# Fitting a nanobody to a BON domain-containing protein

A serine sits among alanines on a helix, offering a hydrogen-bonding hydroxyl on a surface of small side chains. It belongs to our target, a BON domain-containing protein from the Rhizobium/Agrobacterium group.

Target sequence: MLGFPAFTGHDEPGRQGHSDAATRASVESALHAAADIEAGEITVSISGSYVILEGFVRRRADVERAIEIAEGVVGRGYVRGRLLRR

Starting nanobody: QVQLVESGGGLVQAGGSLRLSCAASGRTSSINAMGWFRQAQGKEREFVATILLRVGITYYTNSVKGRFTISRDDATNTVYLQMNSLKPEDTAIYYCAAAERFLGGLFGGEGGYAYWGQGTQVTVSS

This is the structural model for those sequences.
């Protein structure tokens, strides 16, 4: 793995799915633990090597903050935000 | 390479307080979390607390919530564990640990932490 730990760690589908679930859970936990954003309308998913944040936030600053929090878990450059203000 | 050095351990009476420090040196820019684990004699090492360095979010094991506080000093790459209301059950070797990222792991799991200190003994007498 060039510069990254193996995202799956292994080549079996069931183990890869377990790894993705643990990664999603850690990001979800971090988002819900943050006192400065409301994360209830944010959906976290894994697509290849990336964590995808989708859904809605109240403020423009919350878009950037949610990405920052998720990057604090999985690393810079591994988060894609698809969040909208409403 | 990251090196972690713990300090602040010692002997304290039950109900007392102690502050542990962990200084990180080396290539510290790759670290996204620092935390503490502890190992009591005859037991497996267990998670105590961690802090996500860039965002300041903290996590604690249930048995220390309300008594222990993890904090950081970004200027010195140092993390602290303030331990109040100590109990004999808190007696253990306390290890500082650091993680680059949590891919496929959880904050309370040892496997997410790539760097470890040598530990500092905390002994709480009744």
């Amino acid at each position: 793995m060039l510069g990254f730990p193996a995202f799956t760690g292994h080549d079996e589908p069931g183990r890869q799915g377990h790894s993705d679930a643990a990664t999603r859970a850690s990001v979800e936990s971090a988002l819900h633990a943050a006192a400065d954003i409301e994360a209830g309308e944010i959906t976290v998913s894994i697509s290849g090597s990336y964590v995808i944040l989708e859904g809605f936030v109240r403020r423009r600053a919350d878009v950037e903050r949610a990405i920052e929090i998720a990057e604090g878990v999985v690393g810079r450059g591994y988060v894609r935000g698809r969040l909208l203000r409403r | 390479q990251v090196q972690l050095v713990e300090s602040g351990g010692g002997l304290v009476q039950a109900g007392g307080s102690l502050r542990l420090s962990c200084a990180a040196s080396g290539r510290t820019s790759s670290i996204n979390a620092m935390g503490w684990f502890r190992q009591a004699q005859g037991k497996e090492r267990e998670f105590v607390a961690t802090i996500l360095l860039r965002v300041g979010i903290t996590y604690y094991t249930n048995s220390v919530k309300g008594r222990f506080t993890i904090s950081r000093d970004d200027a010195t790459n140092t993390v602290y564990l303030q331990m109040n209301s100590l109990k004999p059950e808190d007696t253990a070797i306390y290890y500082c640990a650091a993680a680059e990222r949590f891919l496929g792991g959880l904050f309370g799991g040892e496997g997410g932490y790539a760097y470890w200190g040598q530990g500092t003994q905390v002994t709480v007498s009744s």

That serine is target S26. The binder's CDR3 loop starts out against it and target V73 and V74, while CDR2 reaches target A34, E68 and I69. Numbering is sequential along each chain and follows no antibody scheme. Every structure and outcome here is computed, not measured.

## 1. I57Y

Binder I57, in CDR2, rests against target A34 and I69. Does I57Y give better predicted affinity than the starting design has?

Result: No, poorer, so I57 stays. The variant cannot be placed reliably on the target; perhaps a tyrosine ring is too bulky here.

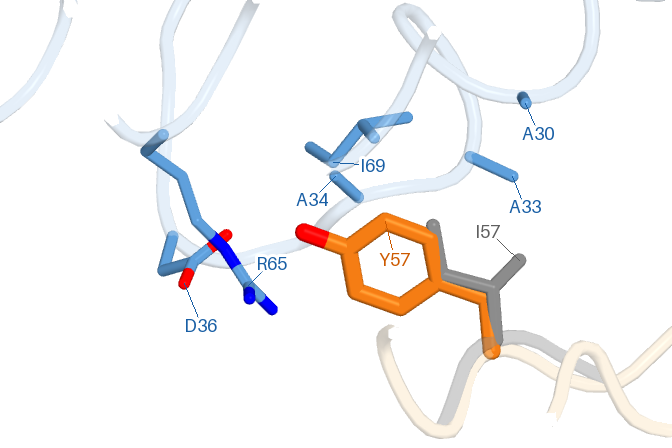
I57Y overlaid on the earlier pose near target A34 and I69, with the old side chain gray, the new one orange and target residues blue. Here and below, any dashes link polar atoms that lie close in one sampled model; the text counts only contacts that most of the models share.

## 2. I31L and L103P

Binder I31, in CDR1, has no steady target contact, while L103, in CDR3, touches target F7 and V74. What do I31L and L103P do to the modelled strength of the complex?

Result: They weaken it and are dropped. No dependable pose emerges. Proline may distort CDR3, though neither substitution is tested alone.

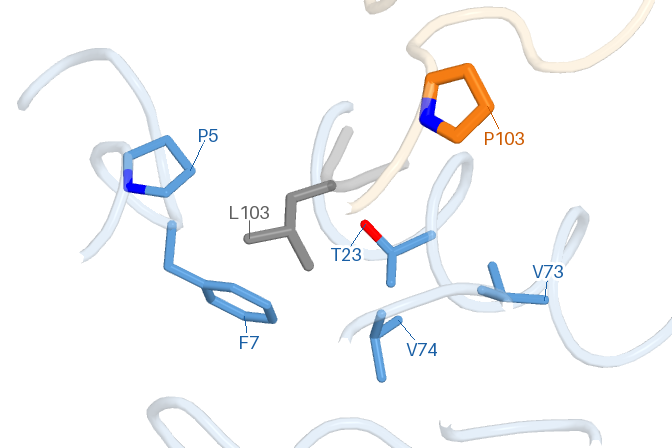
L103P overlaid on the earlier pose, with target F7, V73 and V74.

## 3. F107L

Binder F107, in CDR3, lies against target S26, A30 and V73. Suppose we need predicted binding at least as good as the starting design's. Does F107L clear that bar?

Result: Yes, by a wide margin, and it becomes the best design so far. L107 nestles against target S26, S29 and A30, and its backbone hydrogen-bonds to S26. Binder I57 gains target A30 and A33, while R101 stops packing against target Y78. The smaller leucine probably lets both loops settle against the helix.

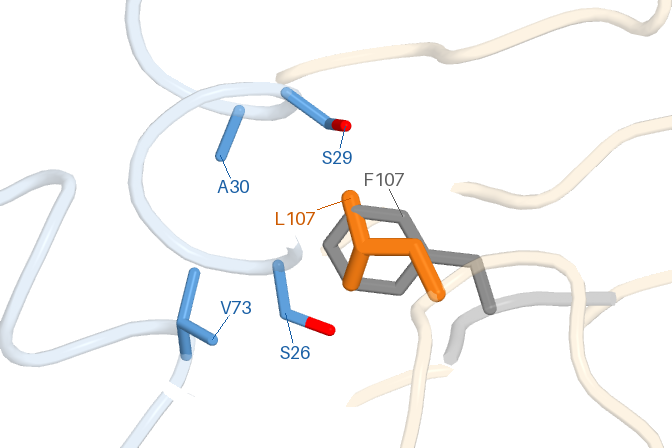
F107L with target S26, S29, A30 and V73.

## 4. N32Q and G105H

Binder N32 grazes target G72, and the backbone of binder G105 hydrogen-bonds to target S26. Do N32Q and G105H improve predicted affinity over the best design so far?

Result: No, it is far poorer, and neither is kept. The binder's placement becomes uncertain. Histidine may crowd the helix, but N32Q could also contribute.

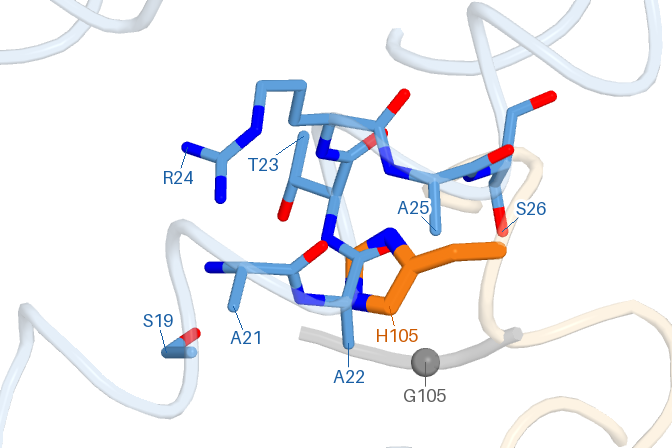
G105H superimposed on the earlier pose, with target A22, T23 and S26.

## 5. F102L and L107Y

Binder F102 meets target V73 through packing and a backbone-to-backbone hydrogen bond; L107 covers target S26, S29 and A30. What do F102L and L107Y do to the complex's computed strength?

Result: They weaken it greatly and are discarded. L102 retains its contacts, but the pose shifts and Y107 touches only target S29. Binder I57 loses target A30 and L106 loses target A22, while new contacts form with target H18, V74 and Y78. A ring at 107 plausibly displaces the loop, although F102L may share the blame.

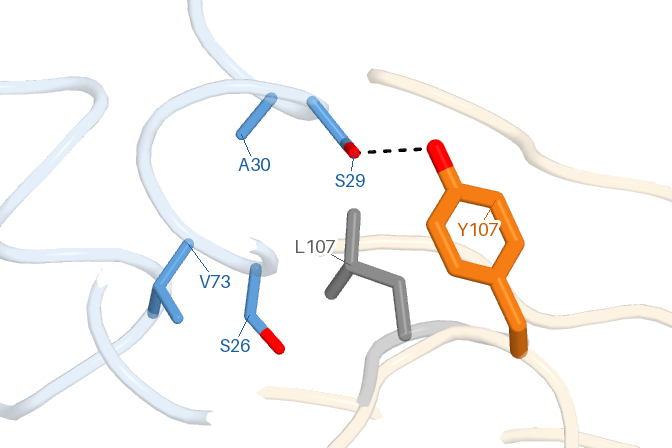
L107Y with target S26, S29, A30 and V73.

## 6. R101F and G108P

Binder R101 leans on target V74, while G108 has no lasting target contact. With R101F and G108P, is the binder predicted to be at least as good as the best design so far?

Result: No, it falls far short, and both are left behind. Without a trustworthy pose, contacts cannot tell us whether losing the charge or stiffening the loop matters.

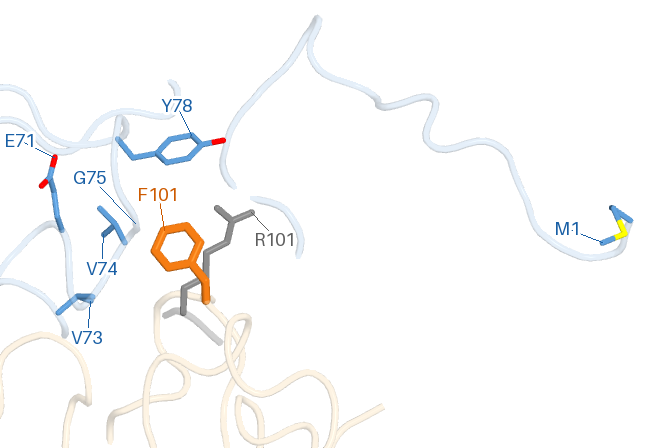
R101F with target V73, V74 and Y78.

## 7. G104N and G112Q

The backbone of binder G104 hydrogen-bonds to target T23; binder G112 makes no consistent contact. Do G104N and G112Q give better predicted affinity?

Result: No, poorer, so both glycines stay. N104 keeps the hydrogen bond and adds contact with target S19, while Q112 remains unengaged. The contacts do not explain the loss. The loop may need backbone angles that glycine adopts most easily.

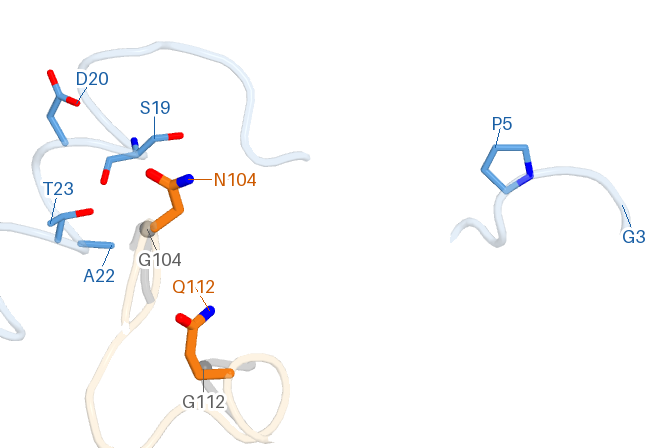
G104N and G112Q with target S19, A22 and T23.

## 8. L103I and G105T

Binder L103 now touches target V74, and G105 bonds through its backbone to target S26. What do L103I and G105T do to the modelled strength of the complex?

Result: They strengthen it, joining L107 in the best design so far. I103 and T105 make the same contacts as their predecessors. Both branch at the beta carbon, next to the backbone, which might steady the loop, but we cannot credit either separately.

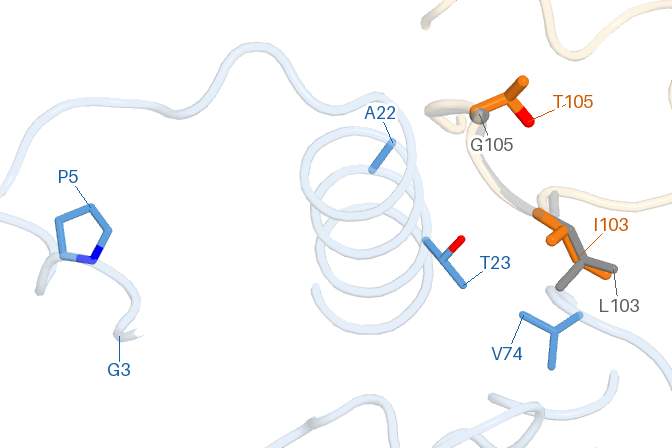
L103I and G105T with target A22, T23 and V74.

## 9. L107F

Binder L107 sits against target S26, S29 and A30, with a backbone hydrogen bond to S26. L107F restores the starting residue in the altered loop. Does its predicted binding at least equal that of the best design so far?

Result: No, it falls far below, and leucine stays. The pose moves, and F107 touches only target S29 and A30. Binder G104 replaces T105 in bonding to target S26, while F102 and I103 lose their packing against target V73 and V74. As trial 3 suggests, the ring seems to disturb how the whole loop sits.

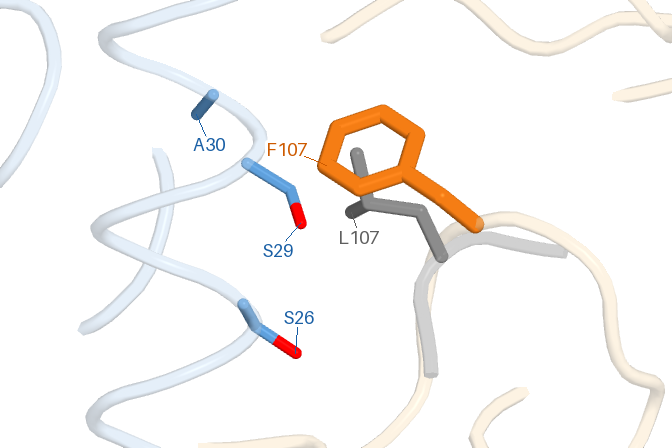
L107F with target S26, S29 and A30, the old binder overlaid on the new pose.

## 10. L52F

Binder L52, in CDR2, only brushes target A30, G72 and V73. Does L52F bring better predicted affinity?

Result: No, much poorer, so L52 remains. F52 presses on target V73 and R101 regains target Y78, but binder R54 now lies near target R76. Repulsion between those positive charges, or strain from fitting the ring, may outweigh the added packing.

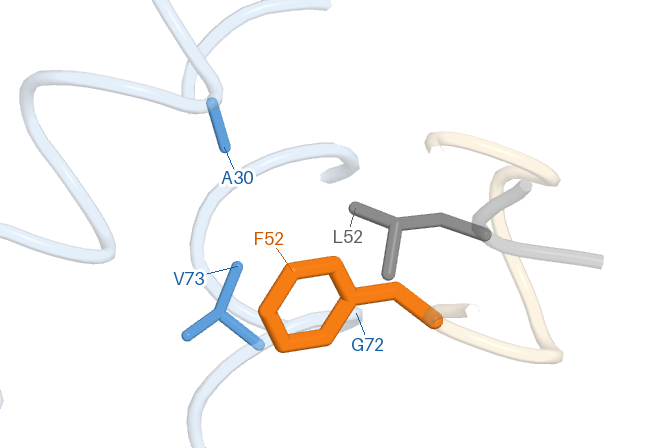
L52F with target A30, G72 and V73.

## 11. L52I and G104N

Binder L52 skims target A30, G72 and V73, and G104 makes its backbone bond to target T23. How do L52I and G104N affect the complex's computed strength?

Result: They weaken it severely and are rejected. No reliable arrangement is found. Isoleucine's branching may fit poorly at 52, but G104N also appears in the unfavorable pair of trial 7, so either could be responsible.

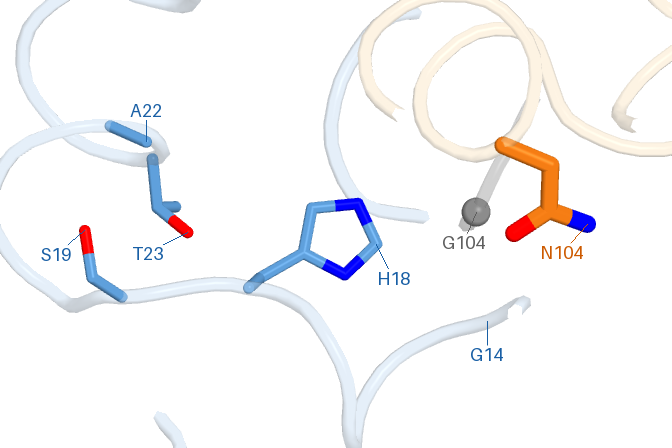
G104N with target S19, A22 and T23.

## 12. L106T

Binder L106 rests on target A22. We again want predicted binding no worse than that of the best design so far. Does L106T meet that standard?

Result: Yes, it roughly matches it, though without a gain L106 is retained. T106 still touches target A22, suggesting that this contact does not need a large hydrophobic side chain.

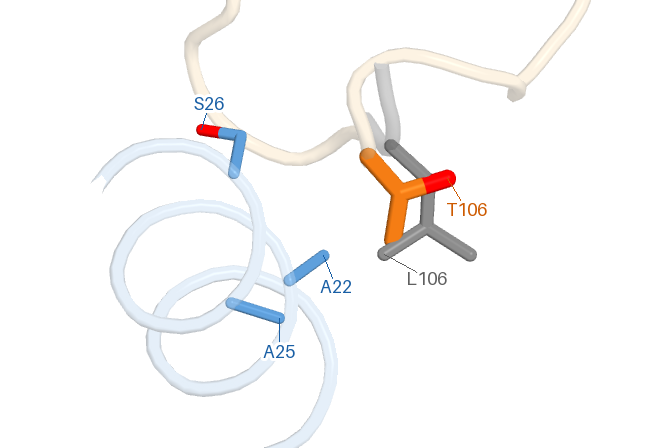
L106T with target A22, A25 and S26.

## 13. L52W

Consider binder L52 again, in light contact with target A30, G72 and V73. Does L52W raise predicted affinity?

Result: No, it lowers it sharply, and leucine is kept. The variant has no well-defined pose. Together with L52F, this suggests that light contact need not mean spare room for a ring.

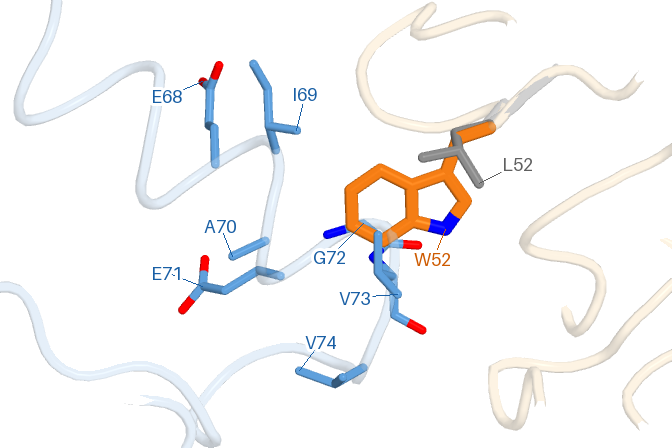
L52W overlaid on the earlier pose, with target I69, G72 and V73.

## 14. V55I and F102L

Binder V55 touches target E68 and I69, and its backbone hydrogen-bonds to target R65. Binder F102 packs against target V73 and bonds to its backbone. What do V55I and F102L do to the modelled complex's strength?

Result: They weaken it greatly, and neither is carried forward. I55 keeps its packing but loses the hydrogen bond; L102 does the reverse. Binder I57 also loses target A30. These losses apparently outweigh a new bond from R101 to target Y78 and contact from L107 to target V73, though we cannot apportion the damage.

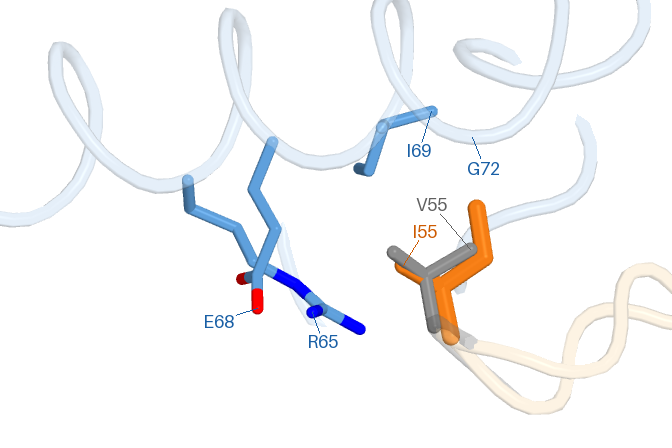
V55I with target R65, E68, I69 and G72.

## 15. I57L

Binder I57 spans target A30, A33, A34 and I69. I57L keeps the size but moves the branch. Does its predicted binding hold level with the best design so far?

Result: No, it falls far short, so isoleucine stays. L57 reaches only target A34 and I69, and binder L107 loses target S29 and A30. With tyrosine also unfavorable, this position seems to depend on isoleucine's particular shape.

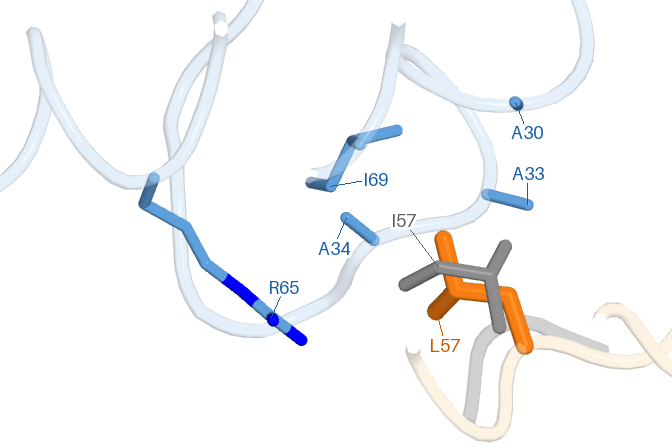
I57L with target A30, A33, A34 and I69.

## 16. T105K

Binder T105 hydrogen-bonds through its backbone to target S26. Does T105K give better predicted affinity?

Result: No, far poorer, and T105 is retained. The binder cannot be positioned with confidence. Since the histidine variant in trial 4 also fares badly, space here may be limited, and lysine's charge could add a cost.

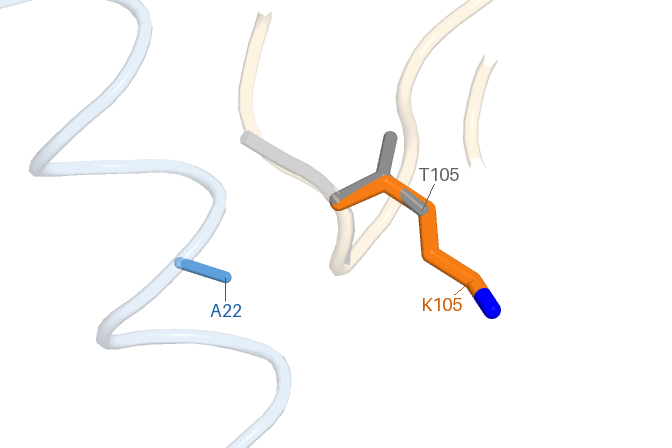
T105K superimposed on the earlier pose, with target A22.

## 17. L107H

Binder L107 fits against target S26, S29 and A30, its backbone bonded to S26. Is the L107H variant predicted to bind at least as well as the best design so far?

Result: No, it misses by a long way and is set aside. No convincing pose appears. Like phenylalanine and tyrosine, histidine has a rigid ring, which probably follows this helix surface less well than leucine does.

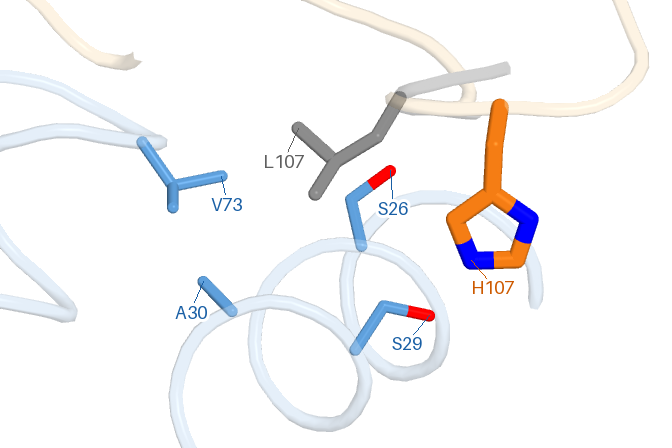
L107H overlaid on the earlier pose, with target S26, S29, A30 and V73.

## What does this target want from a binder?

The best design overall carries L103I, G105T and F107L. It is predicted to bind far better than the starting design, with a confidently modelled interface.

Final sequence: QVQLVESGGGLVQAGGSLRLSCAASGRTSSINAMGWFRQAQGKEREFVATILLRVGITYYTNSVKGRFTISRDDATNTVYLQMNSLKPEDTAIYYCAAAERFIGTLLGGEGGYAYWGQGTQVTVSS

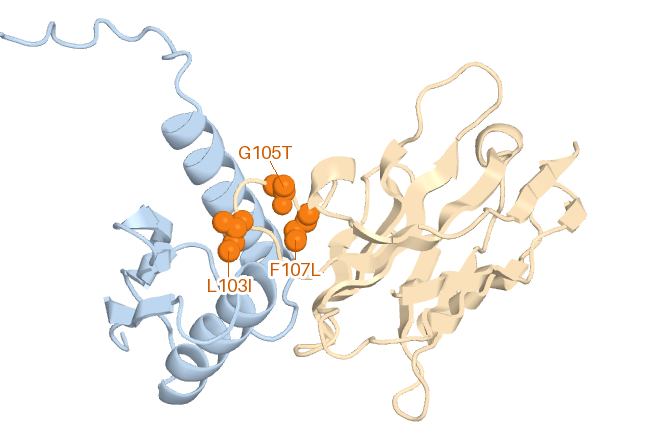
The whole final complex, target pale blue and binder pale orange, with side chains that differ from the start as orange spheres.

The predictions favor a CDR3 whose backbone lies close to the helix, with binder G104 hydrogen-bonded to target T23, and binder T105 and L107 to target S26. Leucine at 107 is the clearest preference. Isoleucine at 103 and threonine at 105 are favored as a pair, while 106 accepts leucine or threonine against target A22. Binder R101 on target V74, F102 on target V73, and G104 appear worth keeping, though their replacements are tested only in pairs.

In CDR2, the predictions favor aliphatic side chains of particular shapes: isoleucine at 57 to bridge the target's alanines and I69, leucine at 52 and, less certainly, valine at 55 beside target E68 and I69. Binder Y59 touches target S29 but is never varied.

The predictions argue against rings at binder positions 52, 57 and 107, leucine at 57 and lysine at 105, and more tentatively against proline in CDR3. On this surface of serines, alanines and valines, they favor close fit over added bulk.